# Reading a nanobody interface, substitution by substitution

The target is a 4Fe-4S ferredoxin-type domain-containing protein from Chloroflexota, or possibly one domain of it: MTSIVRGIYQINVYKELCKACGLCVAWCPQDVLAADAEGYPITPHLAQCINCKLCERHCPDFAIEVIPPEVEVADVQSILHAR

The starting binder is a nanobody (VHH): QVQLQESGGGLVQAGGSLRLSCAGSGRTSSLSAMAWFRQAPGKEREFVSSIRLRRGSTVYRDSVKGRFTIARDNAANAVYLQMNSLKPEDTAVYYCAALDDYGYQTYWGQGTQVTVSS

Folding the sequences together gives this model.
């Protein structure tokens, strides 16, 4: 039986939409995000992300997205088939 | 339910220093974070620095690291931004902002002008 292993959340920034305002950086409760020299969000501490959605919620330009990692489910499908 | 008032702005020569203050009133015990943003004429508002009020961790935009320091006054509902080695590109209206405990409501101050002459 293999446990569910959760990877690191991914964060996409769509620079064509982003105005580099930094609200996502300011409000991230896990300090995942930082602002580069031009103000665009970067993710120096990506592994700390807990998918709280605050960055998405506060982005006025809808330029940031948190993507769940792939879940490796070796045993769970055989157990959860009863779903 | 939270009001924020910035102070400490002004005119300073390049290389100089200023300290901004942001005083909060109202239900300030329900805040989780405070931050400084700035906006220059014709530009978008941009993040400068933030602090998590309970654990004290701080974040800075890269262009101000080593020059600016955000700190809180635990005895008051206030945060400060110490700005050293100021450059003309730091010229902007500086806004204080705060986030509630649950992370839903952002409160904004009215802004204070900082002008750095070359």

The site covers target residues Lys19 to Gly39, including helical Val25, Ala26 and Trp27 and a loop bearing Pro29 and Asp31, along with helical Leu54, Arg57 and His58. The nanobody meets it with all three CDRs and part of its framework. Numbering runs sequentially along each chain and follows no antibody scheme.

All structures and effects on binding here are computed predictions, not measurements. Each design is built on and compared with the template, the best design so far.

## Design 1

Problem: What happens with Ser50Phe in CDR2 and Leu99Gln in CDR3?

Solution: The design ranks far worse, and the template stays. Ser50 lies against target Ala26 and Leu99 against target Trp27, but the variant cannot be placed reliably. A ring may crowd position 50, or a polar amide may suit the tryptophan poorly.

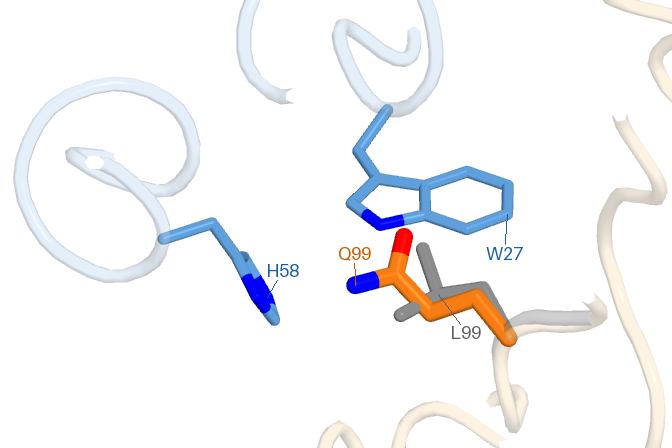
Leu99Gln, overlaid on the template's pose, near target Trp27 and His58, with the old side chain gray, the new one orange and target residues blue. Only one of the repeated predictions is pictured each time, with dashes for its possible hydrogen bonds; the text goes by what most predictions agree on, which may be fewer bonds.

## Design 2

Problem: How do Ser57Ala in CDR2 and Tyr104Trp in CDR3 fare?

Solution: They underperform in silico and are dropped. Alanine lacks the hydroxyl through which Ser57 hydrogen-bonds to target Asp31. Tyr104 rests against target Arg57, which the larger tryptophan only grazes. Either loss could be responsible.

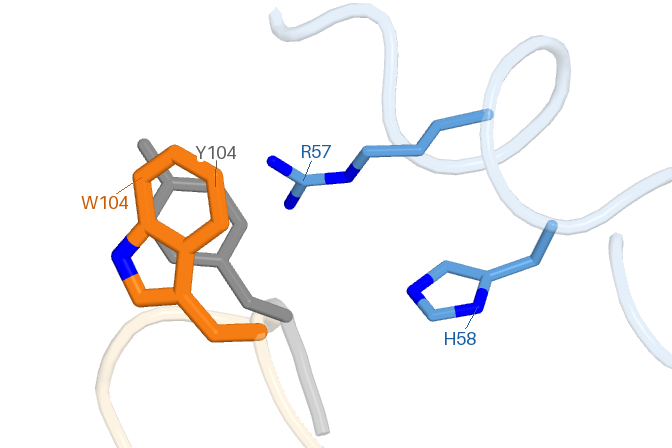
Tyr104Trp with target Arg57 and His58.

## Design 3

Problem: What follows from Val59Ile in CDR2 and Leu99Thr in CDR3?

Solution: The modelled interface improves, and this becomes the template. Ile59 keeps valine's contact with target Val25 and also reaches target Asp31, while Thr99 stays against target Trp27. Binder Arg52 gains hydrogen bonds to the target backbone at Val25, Ala26 and Cys28. These may explain the gain, though neither substitution can be credited alone.

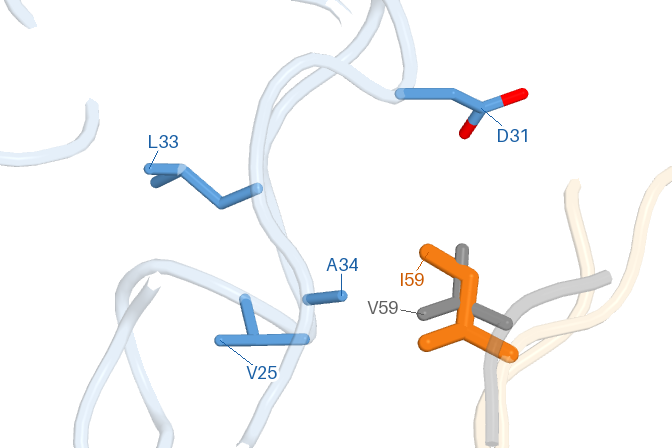
Val59Ile with target Val25, Asp31, Leu33 and Ala34.

## Design 4

Problem: What if CDR2 takes Ser50Lys and the reversion Ile59Val?

Solution: The pair is predicted to improve binding and is carried forward. Where serine simply touches target Ala26, Lys50 also hydrogen-bonds to the target backbone at Val25, Ala26 and Cys28, replacing Arg52 there, and forms a salt bridge with target Asp31. A charged amine on a flexible chain plausibly suits this cluster of oxygens. Val59 now meets target Asp31 and Ala34 instead of Val25, and binder Tyr104 gains target Leu54.

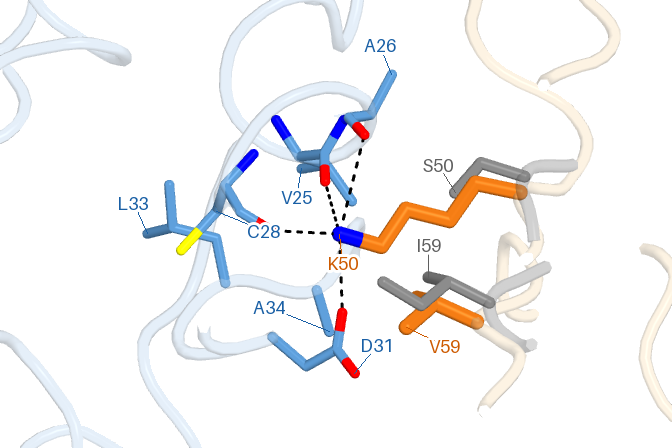
Ser50Lys and Ile59Val with target Val25, Ala26, Cys28, Asp31 and Ala34.

## Design 5

Problem: Where do Ser57Asn in CDR2 and Thr106Leu in CDR3 lead?

Solution: The design falls far behind in silico and is discarded. In the template, Ser57 hydrogen-bonds to target Asp31 and Thr106 sits against target Trp27. Both replacements are larger and may not fit, but the variant's pose is too uncertain to tell.

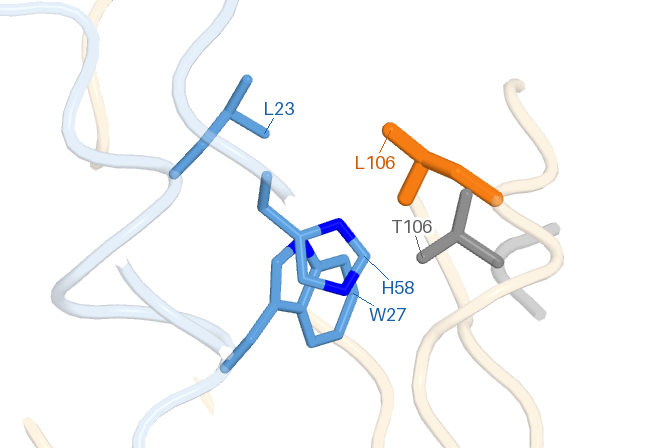
Thr106Leu with target Leu23, Trp27 and His58.

## Design 6

Problem: How does CDR3 respond to Thr99Phe and Gly103Phe?

Solution: The modelled interface deteriorates sharply, so neither is kept. Phe99 touches target Ala26 as well as Trp27, but binder Ala33, Ala35 and Ala97 all lose that tryptophan, as though the ring displaces them. Phe103 loses glycine's backbone hydrogen bond to target His58 and finds no lasting contact.

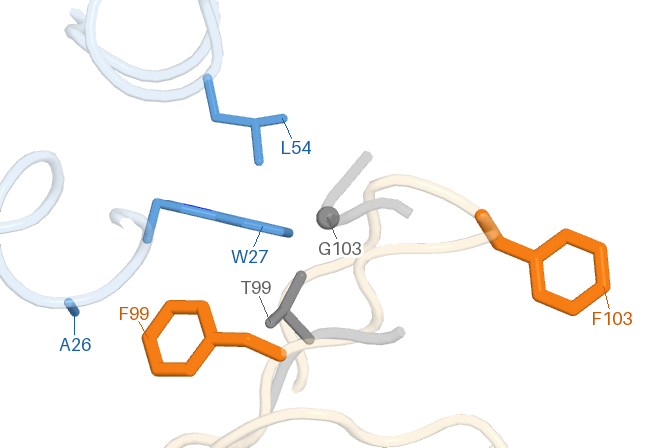
Thr99Phe and Gly103Phe with target Ala26, Trp27 and Leu54.

## Design 7

Problem: What is the effect of Arg52Ser in CDR2 with Tyr102Phe in CDR3?

Solution: The design ranks worse and is set aside. Arg52 lies against target Pro29, whereas the short serine holds no stable contact. Position 102 only brushes target Leu54 with either ring. Binder Lys50 also loses its hydrogen bond to target Val25, and Tyr104 loses target Leu54, so the cost may extend beyond the substituted positions.

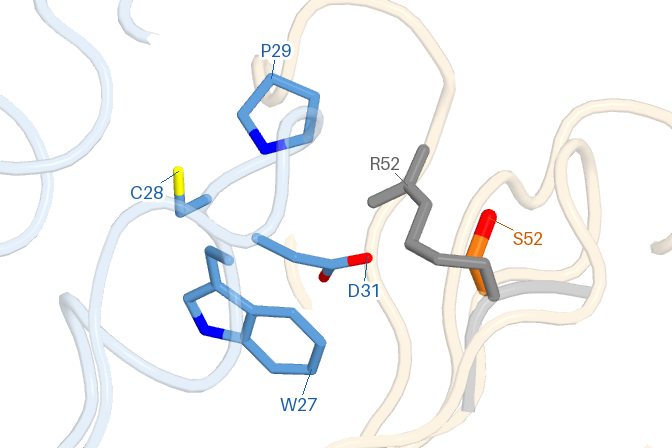
Arg52Ser with target Trp27, Cys28, Pro29 and Asp31.

## Design 8

Problem: What do Val59Leu in CDR2 and Ala98Gly in CDR3 do?

Solution: They are predicted to impair binding, and the template stands. Leu59 keeps target Ala34 but loses Asp31, which gains a salt bridge from binder Arg52. Position 98 hardly meets target Trp27 in either form, yet binder Ala33 loses that ring, perhaps because glycine loosens the neighbouring structure.

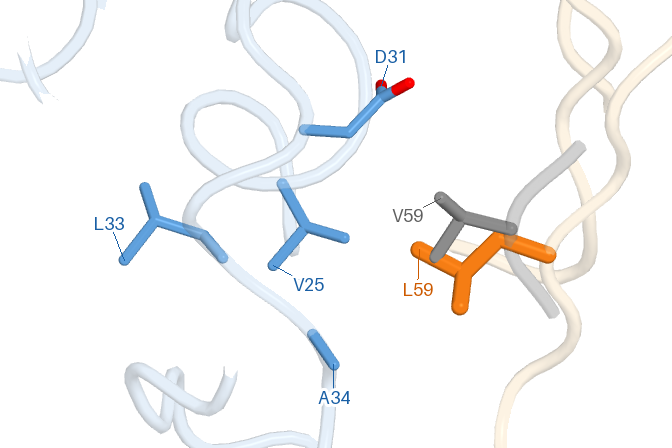
Val59Leu with target Val25, Asp31, Leu33 and Ala34.

## Design 9

Problem: What comes of Tyr102Arg and Tyr104Lys in CDR3?

Solution: This design underperforms badly in silico and is dropped. Position 102 remains marginal to target Leu54, but Lys104 gives up tyrosine's contacts with target Leu54 and Arg57. Removing a ring and adding positive charges near an arginine probably both hurt.

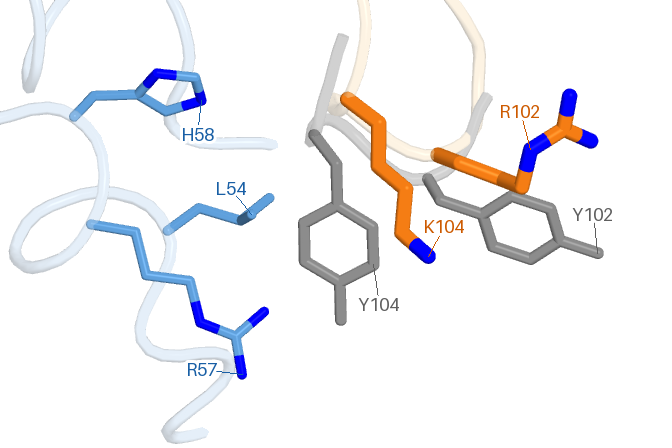
Tyr102Arg and Tyr104Lys with target Leu54, Arg57 and His58.

## Design 10

Problem: How about Lys50Tyr in CDR2 with Tyr102Leu in CDR3?

Solution: The ranking is far worse, and neither is retained. No dependable pose emerges. Tyr102 has little contact to lose, whereas tyrosine at 50 cannot reproduce lysine's salt bridge to target Asp31. Together with Design 1, this suggests that a ring fits position 50 poorly, although neither design tests it alone.

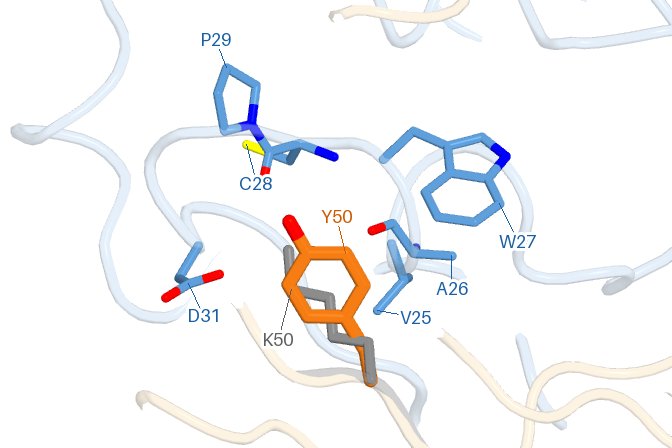
Lys50Tyr, overlaid on the template's pose, with target Val25, Ala26, Cys28 and Asp31.

## Design 11

Problem: What changes with Ala33Ser and Ala35Thr in CDR1?

Solution: Predicted binding is greatly impaired, and the template holds. Both alanines touch target Trp27. Their replacements turn to target Ala26, Ser33 by a backbone hydrogen bond and Thr35 by packing, while binder Phe47 loses its contact and Lys50 its hydrogen bond there. New hydrogen bonds from binder Arg52 and Thr106 do not compensate. Hydroxyls seem poor substitutes for this nonpolar lining.

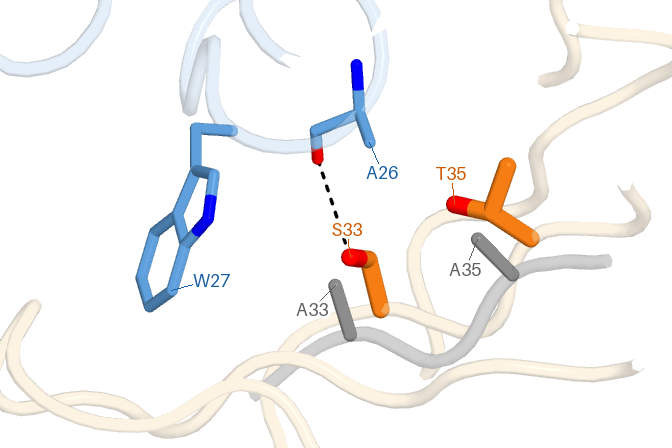
Ala33Ser and Ala35Thr with target Ala26 and Trp27.

## Design 12

Problem: How do Ala98Leu and Thr106Ile in CDR3 compare with the template?

Solution: They rank far worse and are discarded. Leu98, like alanine, only skims target Trp27. Ile106 keeps threonine's contact with that ring and adds target His58. The contacts do not explain the decline.

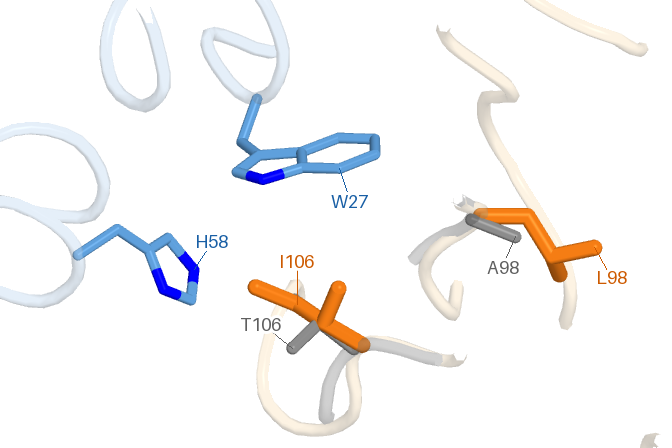
Ala98Leu and Thr106Ile with target Trp27 and His58.

## Design 13

Problem: What results from Lys50Ser and Arg52Phe in CDR2?

Solution: The modelled interface deteriorates severely, so the template remains. Ser50 retains only target Ala26, while Phe52 spreads from target Pro29 onto Trp27 and Cys28. Target Asp31 loses its links to binder positions 50, 55, 57 and 59. That probably outweighs new hydrogen bonds from binder Thr99 to target His58 and Thr106 to target Trp27.

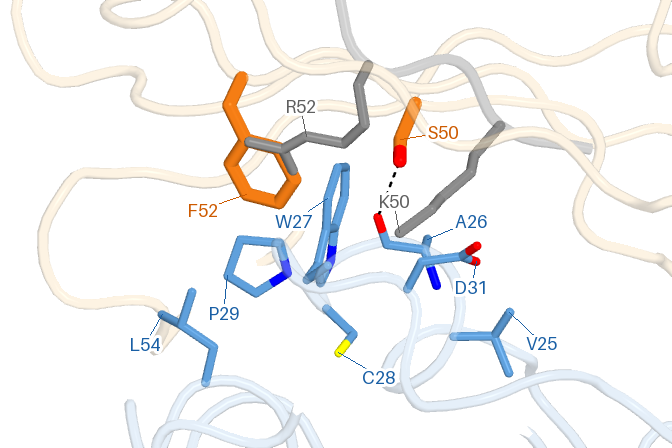
Lys50Ser and Arg52Phe with target Ala26, Trp27, Cys28, Pro29 and Asp31.

## Design 14

Problem: What happens when Ala33Ile in CDR1 accompanies Lys50Ser in CDR2?

Solution: The pair underperforms by a wide margin in silico and is not kept. Ile33 touches target Pro29 as well as Trp27, but Ser50 lacks lysine's backbone hydrogen bonds and salt bridge. Binder Arg52 leaves target Pro29 for Cys28 and Asp31, apparently an incomplete substitute. Binder Tyr104 loses target Leu54, though the Tyr102 backbone gains a hydrogen bond to target Arg57.

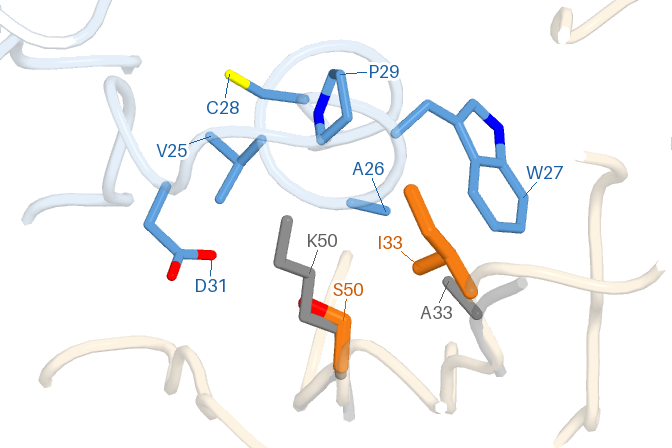
Ala33Ile and Lys50Ser with target Ala26, Trp27, Pro29 and Asp31.

## Design 15

Problem: Where do Ser57Tyr in CDR2 and Tyr104His in CDR3 leave the design?

Solution: It ranks far worse and is dropped. Tyr57 touches target Asp31 without serine's hydrogen bond, and the smaller His104 scarcely reaches target Leu54 and Arg57. Binder Arg52 gains bonds to target Cys28 and Asp31, but binder Ala33, Arg55 and Val59 each lose contact or bonding. As in Design 2, positions 57 and 104 change together, so their effects cannot be separated.

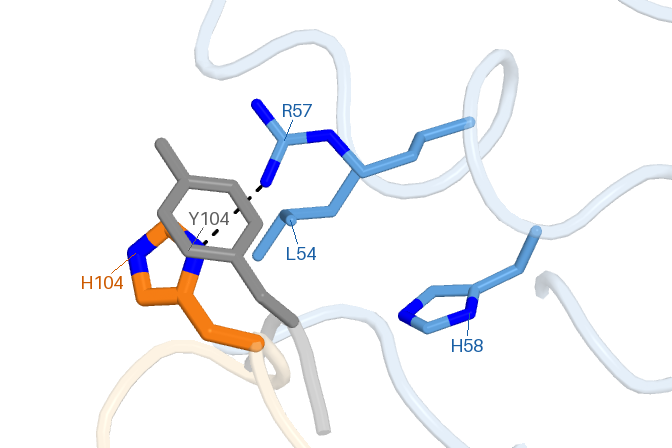
Tyr104His with target Leu54, Arg57 and His58.

## Design 16

Problem: What do Ala35Leu in CDR1 and Arg55Trp in CDR2 bring?

Solution: They are predicted to impair binding heavily, and the template is unchanged. The variant has no trustworthy placement. Leucine may overfill alanine's space beside target Trp27. Tryptophan also removes the charge behind Arg55's salt bridge to target Asp31 and may disrupt its hydrogen bond to the target Pro29 backbone.

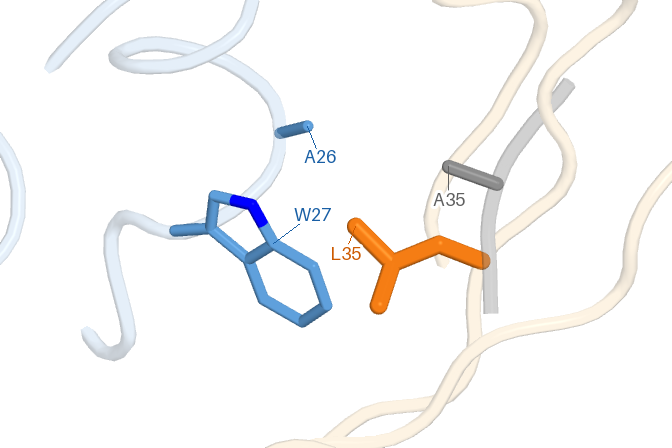
Ala35Leu with target Ala26 and Trp27.

## Design 17

Problem: What is the outcome of Ala33Ile in CDR1 with Thr99Leu in CDR3?

Solution: The design outperforms the template in silico and replaces it. Both positions stay against target Trp27, and the larger aliphatic side chains probably cover it more fully. Binder Arg52 takes over from Arg55 the hydrogen bond to the target Pro29 backbone and the salt bridge to target Asp31. Ile33 also appears in Design 14, which hints that losing Lys50 is the trouble there.

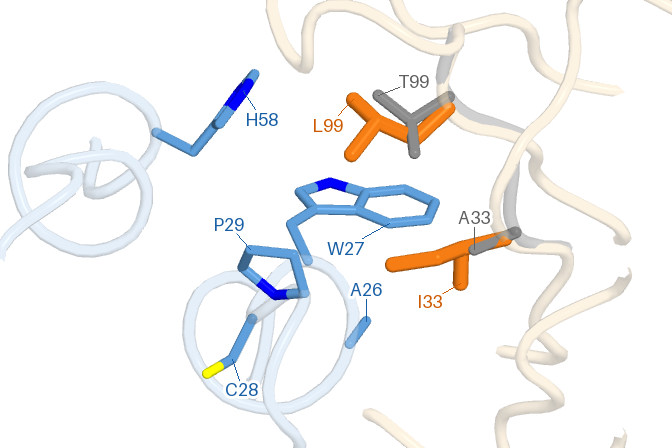
Ala33Ile and Thr99Leu with target Ala26, Trp27, Pro29 and His58.

## The resulting nanobody

Design 17 is the overall best. It ranks far better than the start, and its predicted interface is confident. With positions 59 and 99 restored, it differs only by Ala33Ile and Ser50Lys.

Its sequence is: QVQLQESGGGLVQAGGSLRLSCAGSGRTSSLSIMAWFRQAPGKEREFVSKIRLRRGSTVYRDSVKGRFTIARDNAANAVYLQMNSLKPEDTAVYYCAALDDYGYQTYWGQGTQVTVSS

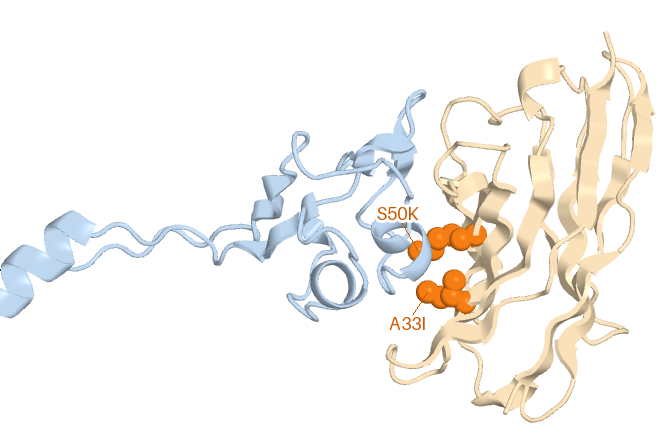
The final complex, with the target pale blue, the binder pale orange and side chains that differ from the start as orange spheres.

## What this target wants

Around target Trp27, the predictions favor a mostly aliphatic lining: binder Ile33 and Leu99 beside small Ala35, Ala97 and Thr106. At target Asp31 and the nearby backbone, they favor positively charged Lys50 and Arg52, the small hydroxyl of Ser57 and compact Val59. In CDR3 they favor Gly103, whose backbone bonds to target His58, and the ring of Tyr104 against target Leu54 and Arg57.

The framework supplies further contacts that no substitution tests. Binder Phe37, Phe47 and Trp108 cover the target surface around Gly22, Leu23 and Ala26, and Glu44 meets target Lys19. Binder Phe47, Arg61 and Asp62 hydrogen-bond to the target backbone at Cys21, Ala37 and Ala35, respectively.

The predictions disfavor designs with rings at binder positions 50, 99 or 103, hydroxyls at 33 and 35, extra bulk at 35, 57 or 106, positive charges at 102 and 104, or the loss of Lys50 or Arg52. Because every substitution comes with a partner, these warnings are firmest for the combinations tried.